# Tuning an antibody Fv against the HMA domain of mercuric reductase

The target is the HMA domain of *Acidithiobacillus ferrooxidans* mercuric reductase: APTELAITGMTCDGCAAHVRKALEGVPGVREAQVSYPDATARVVLEGEVPMQRLIKAVVASGYGVH

The starting Fv, numbered sequentially along each chain: VH: QVQLVQSGSELKKPGASVKVSCKASGYTFTDYFMNWVRQAPGQGLEWMGWIYGGNGYPTYAQGFTGRFVFSLDTSVSTAYLQISSLKAEDTAVYYCARDLNEVGGENPDEDGMDVWGQGTTVTVSS VL: DIQMTQSPSTLSASVGDRVTITCRASQSIASELAWYQQKPGKAPKLLIYKASTLHSGVPSRFSGSGSGTEFTLTISSLQPDDFATYYCQQDFSEPSTFGQGTKLEIK

Computed backbone of the complex, before any changes:
Amino acid sequence: APTELAITGMTCDGCAAHVRKALEGVPGVREAQVSYPDATARVVLEGEVPMQRLIKAVVASGYGVH
Amino acid sequence: QVQLVQSGSELKKPGASVKVSCKASGYTFTDYFMNWVRQAPGQGLEWMGWIYGGNGYPTYAQGFTGRFVFSLDTSVSTAYLQISSLKAEDTAVYYCARDLNEVGGENPDEDGMDVWGQGTTVTVSS
Amino acid sequence: DIQMTQSPSTLSASVGDRVTITCRASQSIASELAWYQQKPGKAPKLLIYKASTLHSGVPSRFSGSGSGTEFTLTISSLQPDDFATYYCQQDFSEPSTFGQGTKLEIK
């Protein structure tokens, strides 16, 4: 089932690509769709993936999560 | 060898401010998240949030989004907790604690607080 | 928020006893559970993370098990040094939350 995150700090499509890569690097994330205009990320998970781990990945890549 | 050393205990009046420091040594400060945890007298542990050492981005638990501010000084490997407009209910021991997970390391699925500061007692006396 | 409920609140036991402390989560936290030991006047110490992984330097008499919503900490042969309060913590979803604690008294 998809999980949605509100992302802060993105300024272009390049930022969205960095956020996508960060999220897709988390074990259990099948794919991430990141929208710069909407400031959102939709994440398709396999199994129970901790929200805390997704947040850490985004923060560590230089962006925020609302 | 890995160590977190906190600033000394504080006695404050309601309405004042306090800034607790947490100096890290023995590891790469900028590769880890730092947690803040509160323990009121006779009570259990309460997670306040964390701050990433690499970029200073703070995340606060809902009850700590107002008067509580996390910050860093990476030049001295130190995290700070500032509490403004102190209330009697802020009386507690405040701990900094390193997140187990090294950012960019090989074990991103490990969680827990593996190194703790000794705690800083903040007493707010009305 | 995910509620963590420990049982019992207080446990009295003798040296050499096998003791078990239980932690229940209000919803599944997979295996994202840690156990801490805290002695009076001291900071907590990490014992177990990821439900069952023993932290470096922790005596092998400590073990953890469980997944989903039910977790246990077991001390196989209680030692005098094990007098403390024990806390569980979930780090599955924000905010991370602790159980209310279990005080272990040795008689």

All structures and binding outcomes here are computer predictions, not measurements.

## Trial 1: VH N101P

VH Asn101, in CDR-H3, only grazes target Lys56. Is predicted binding worse or better with N101P?

Better, and this becomes the working design. Proline also just grazes the lysine, while VH Leu100 gains a backbone hydrogen bond to it. VH Asp111 loses its salt bridge to that lysine, and VH Asp109 its backbone hydrogen bond to target Arg53. Proline's rigidity may favor a useful loop shape.

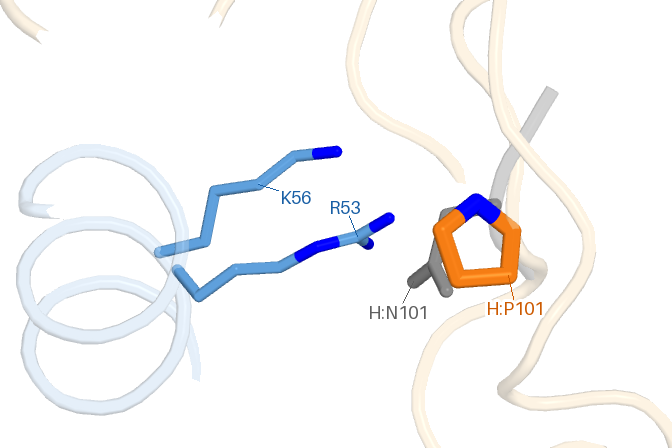
VH N101P beside target Arg53 and Lys56, with the old side chain gray, the new one orange and target residues blue. Each close-up shows one of several predicted models, with close polar atoms joined by dashes; only those that persist from model to model count as bonds in the text.

## Trial 2: VL I29V

VL Ile29, in CDR-L1, makes no lasting target contact. Is I29V predicted to be affinity-enhancing, affinity-reducing or neutral?

Neutral, so isoleucine stays. The smaller valine makes no lasting contact either, which probably explains why little changes.

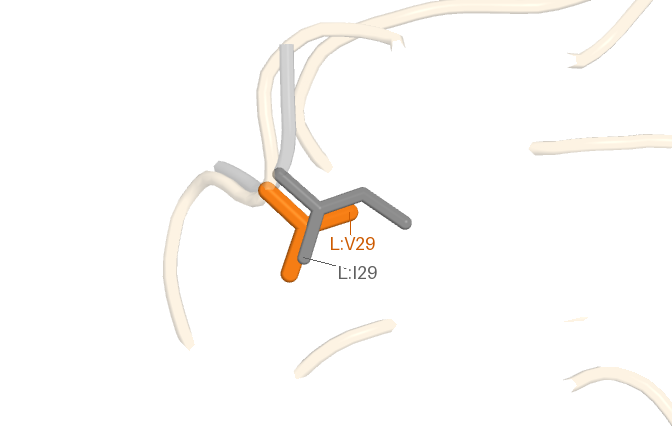
VL I29V, with no target residue near enough to show.

## Trial 3: VL F92R

VL Phe92, in CDR-L3, lies against target Glu48, Val49 and Pro50, and hydrogen-bonds backbone to backbone with target Met51 and Gln52. Could you say whether F92R favors binding?

No, it is predicted to be strongly unfavorable and is dropped. No reliable pose emerges. Despite the nearby glutamate, a flexible, charged side chain seems a poor substitute for the ring.

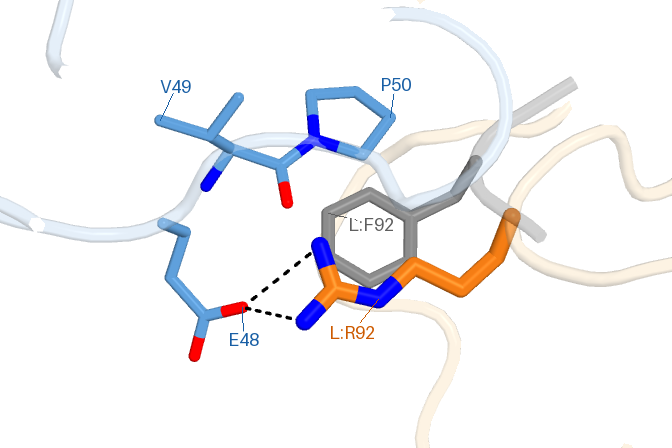
VL F92R with target Glu48, Val49 and Pro50.

## Trial 4: VL F92W

VL Phe92 still covers the target loop from Glu48 to Pro50. Is modelled binding worse or better with F92W?

Better, and the swap is kept. Tryptophan preserves the packing and backbone bonds, and its broader ring may cover the loop more fully. Elsewhere, VH Pro108 settles against target Pro27, while VL Ser28 loses its hydrogen bond to target Glu48.

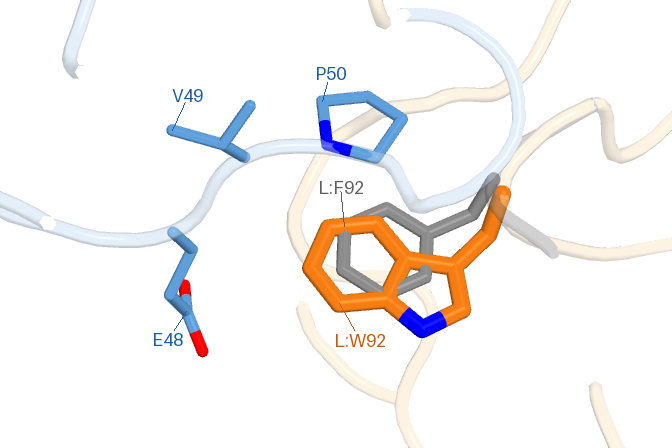
VL F92W with target Glu48, Val49 and Pro50.

## Trial 5: VL I29V

With VL Trp92 in place, VL Ile29 still lacks a stable target contact. Does I29V now enhance affinity, reduce it or leave it alone?

Predicted affinity is about the same, and the working design stands. Valine again does not engage the target.

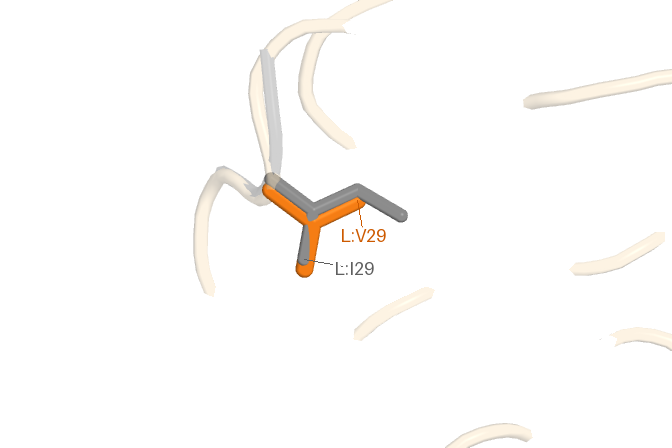
VL I29V, with no target residue within drawing range.

## Trial 6: VL A30Q

VL Ala30, in CDR-L1, rests against target Glu48. Would A30Q be a favorable change?

No, predicted binding is far worse, so alanine stays. Glutamine touches the same glutamate, so the contacts do not explain the drop; room for a longer side chain may be limited.

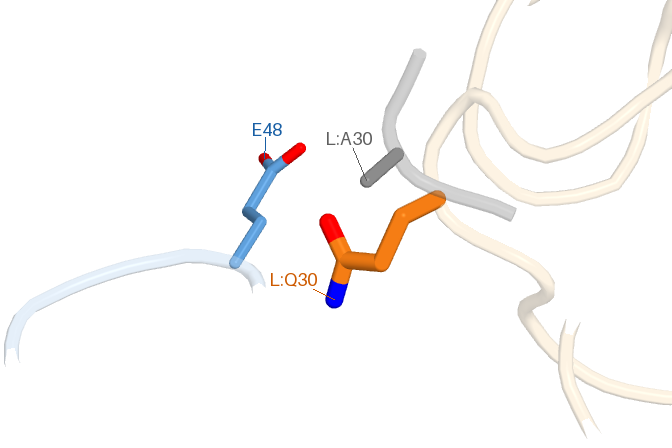
VL A30Q beside target Glu48.

## Trial 7: VH N55F

VH Asn55, in CDR-H2, hydrogen-bonds to the backbone of target Val59. Is computed binding worse or better with N55F?

Worse, and the swap is dropped. Phenylalanine leans on target Ala60 but cannot supply that hydrogen bond. VH Trp50 shifts from target Gln52 and Lys56 to Ile55 and Val59, and VH Leu100 loses its bond to that lysine, suggesting that the ring disturbs the surrounding fit.

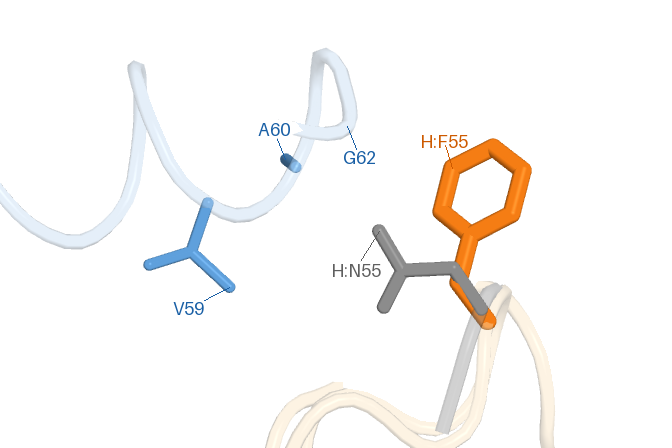
VH N55F with target Val59, Ala60 and Gly62.

## Trial 8: VH W50Y + VH P58A

In CDR-H2, VH Trp50 presses on target Gln52 and Lys56, while VH Pro58 has no lasting target contact. Would you class W50Y + P58A as affinity-enhancing, affinity-reducing or neutral?

Affinity-enhancing in the prediction, and both swaps join the working design. VH Tyr50 retains only the lysine contact, and VH Ala58 does not engage the target. VL Asp91 gains a salt bridge to target Lys56 as VH Leu100 loses its bond there. VH Phe33 reaches target Ala60, and VL Glu94 meets target Ile55. The target helix may seat better, though neither swap can be credited alone.

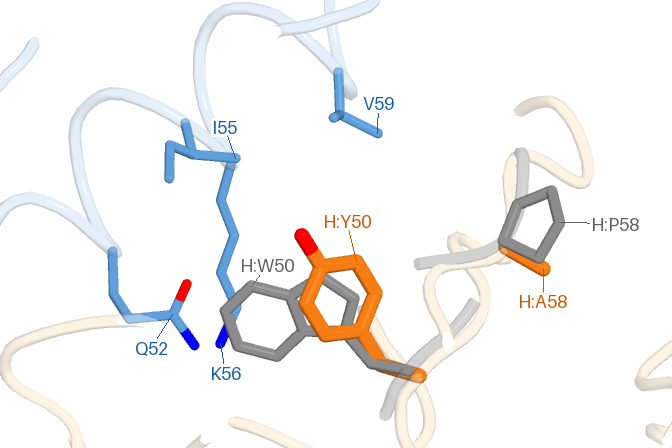
VH W50Y + VH P58A with target Gln52, Ile55, Lys56 and Val59.

## Trial 9: VH E110F + VL D91E

VH Glu110, in CDR-H3, grazes target Arg53. VL Asp91, in CDR-L3, touches and hydrogen-bonds to target Gln52 and pairs with target Lys56. Is E110F + D91E favorable?

No, modelled binding is far worse, and neither is kept. VH Phe110 still only grazes the arginine, while VL Glu91 merely brushes target Pro50 and Gln52. VH packing on target Pro27, Arg53 and Ala60 also diminishes. Glutamate's extra length may misplace the charge, but either swap could be responsible.

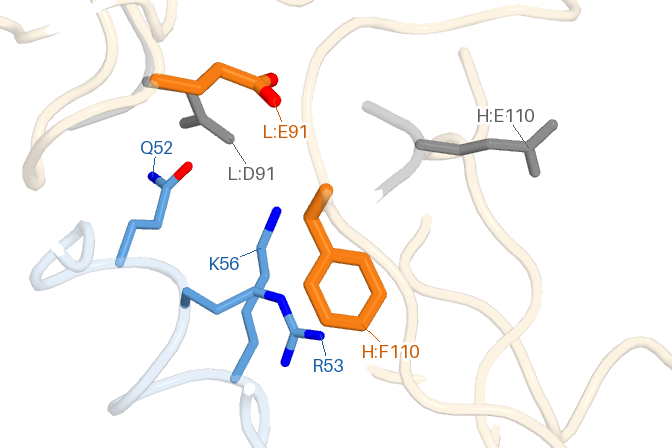
VH E110F + VL D91E with target Gln52, Arg53 and Lys56.

## Trial 10: VH F33L

VH Phe33, in CDR-H1, lies across Lys56, Val59 and Ala60 on the target helix. Is predicted binding worse or better with F33L?

Far worse, so phenylalanine stays. The variant finds no dependable pose. Leucine is also hydrophobic, which suggests that the ring's size and flatness matter.

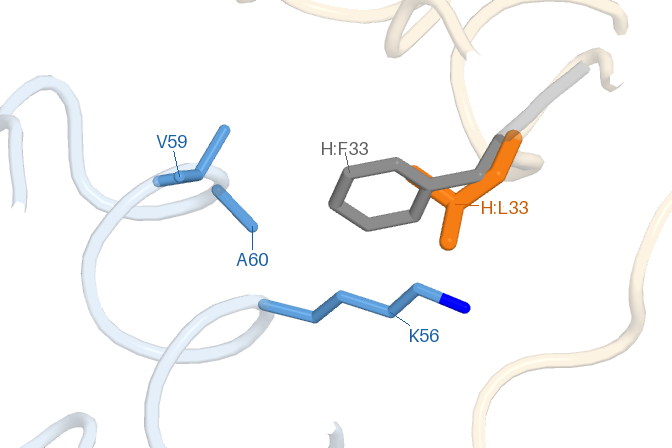
VH F33L laid onto the earlier design's pose, with target Lys56, Val59 and Ala60.

## Trial 11: VH P101N + VL D91L

VH Pro101 now rests on target Arg53, and VL Asp91 bonds with target Gln52 and Lys56. Is P101N + D91L affinity-enhancing, affinity-reducing or neutral?

Affinity-reducing, as computed, and both are dropped. VH Asn101 loses touch with the target, and VL Leu91, lacking a polar side chain, only skims target Pro50 and Gln52. New contacts, including a salt bridge from VL Glu32 to target Arg53, apparently cannot compensate. Both swaps may contribute.

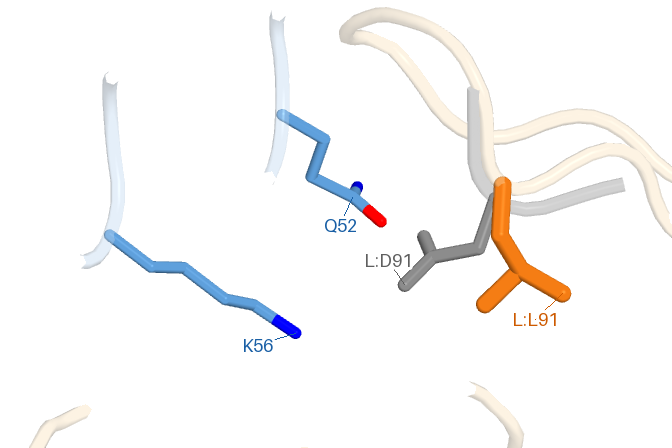
VL D91L with target Gln52 and Lys56.

## Trial 12: VH N55H

VH Asn55 still hydrogen-bonds to the backbone of target Val59. Could you say whether N55H is favorable?

No, predicted binding is worse, so asparagine stays. Histidine keeps the bond and adds packing against target Val59 and Gly62, but VH Phe33 leaves target Ala60. Since phenylalanine also fared worse here, compact size may matter alongside the bond.

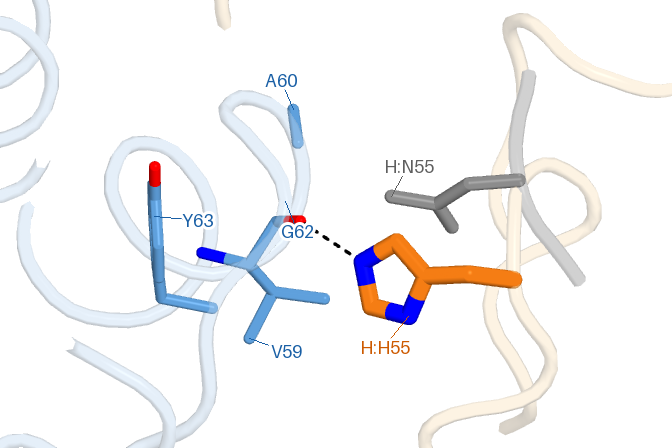
VH N55H with target Val59, Ala60, Gly62 and Tyr63.

## Trial 13: VH P101E + VL E32D

VH Pro101 contacts target Arg53, and VL Glu32, in CDR-L1, sits against target Pro50. Is modelled binding worse or better with P101E + E32D?

Far worse, and neither is kept. VH Glu101 makes no stable target contact, and VH Phe33 loses target Ala60. VL Asp32 keeps its packing and, like VL Asp91, gains a salt bridge to target Arg53. Charge pairing may not repay the loss of proline, though the swaps are not tested separately.

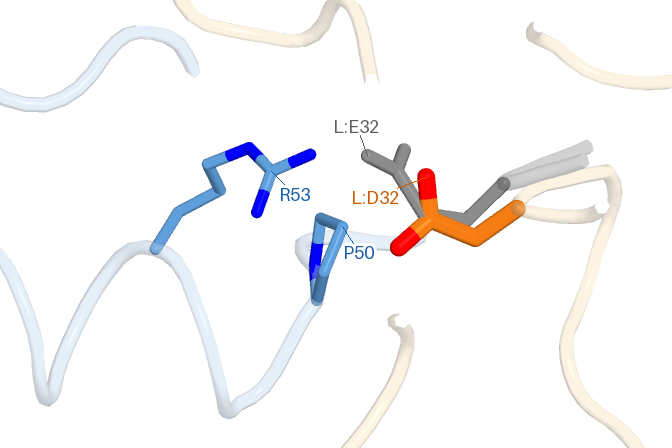
VL E32D with target Pro50 and Arg53.

## Trial 14: VL A30Y + VL K50S

VL Ala30 touches target Glu48, while VL Lys50, in CDR-L2, sits near the likewise positive target Arg53. Does A30Y + K50S enhance affinity, reduce it or do neither?

It sharply reduces predicted affinity and is dropped. VL Ser50 removes the like-charge pairing without making a lasting contact, VL Tyr30 still meets the glutamate, and VH Phe33 loses target Ala60. Given A30Q, bulk at VL position 30 is a plausible but unproven cause.

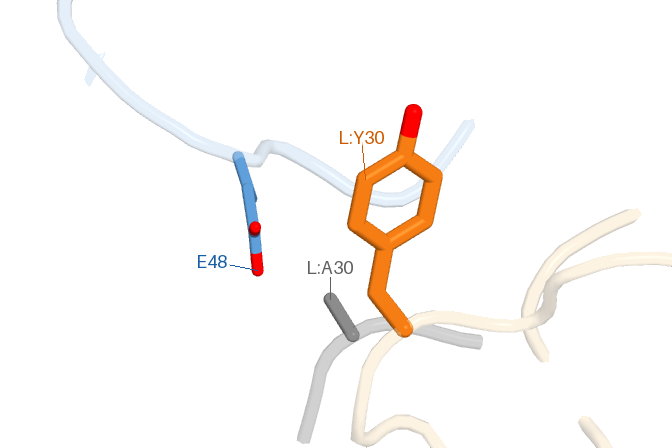
VL A30Y beside target Glu48.

## Trial 15: VH F33R

VH Phe33 spans target Lys56, Val59 and Ala60. Would F33R favor binding?

No, it is predicted to be highly unfavorable and is discarded. No reliable pose emerges. Arginine probably sacrifices the ring's packing while bringing positive charge near the lysine.

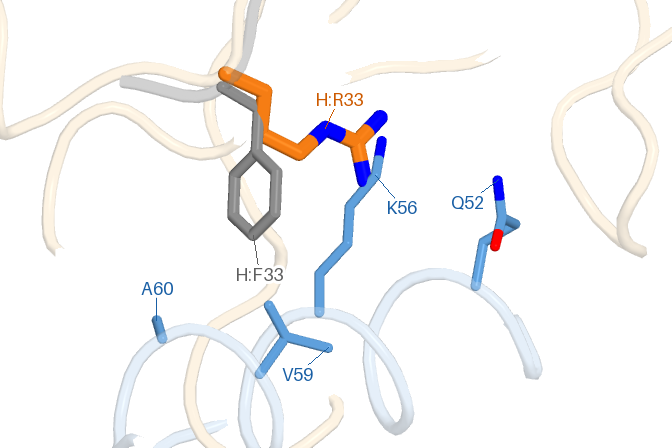
VH F33R laid onto the earlier design's pose, with target Gln52, Lys56, Val59 and Ala60.

## What this target wants

The best design carries VH W50Y + VH P58A + VH N101P + VL F92W. It is predicted to bind far better than the start, with a confidently modelled interface.

Its sequence: VH: QVQLVQSGSELKKPGASVKVSCKASGYTFTDYFMNWVRQAPGQGLEWMGYIYGGNGYATYAQGFTGRFVFSLDTSVSTAYLQISSLKAEDTAVYYCARDLPEVGGENPDEDGMDVWGQGTTVTVSS VL: DIQMTQSPSTLSASVGDRVTITCRASQSIASELAWYQQKPGKAPKLLIYKASTLHSGVPSRFSGSGSGTEFTLTISSLQPDDFATYYCQQDWSEPSTFGQGTKLEIK

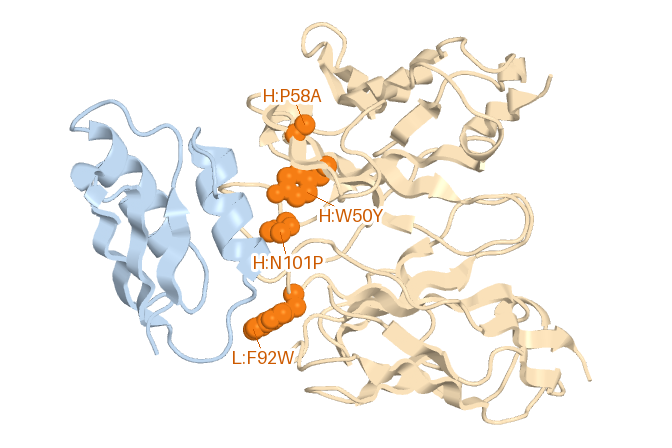
The final complex, with the target pale blue, the binder pale orange and side chains changed from the start as orange spheres.

The predictions favor aromatic rings at the main packing sites: VH Phe33 against target Lys56, Val59 and Ala60, and VL Trp92 over the target loop from Glu48 to Pro50. Short acidic side chains, VH Asp99 and VL Asp91, pair with target Lys56. The predictions also favor rigid VH Pro101 beside target Arg53, compact VH Asn55 at the backbone of target Val59, small VL Ala30 against target Glu48, and VH Tyr50 together with VH Ala58.

They argue against non-aromatic replacements at VH 33 or VL 92, rings at VH 55 and bulk at VL 30. Replacing VL Asp91 also looks costly, though it is tested only in paired swaps. Extra contacts or salt bridges alone do not guarantee better predicted binding.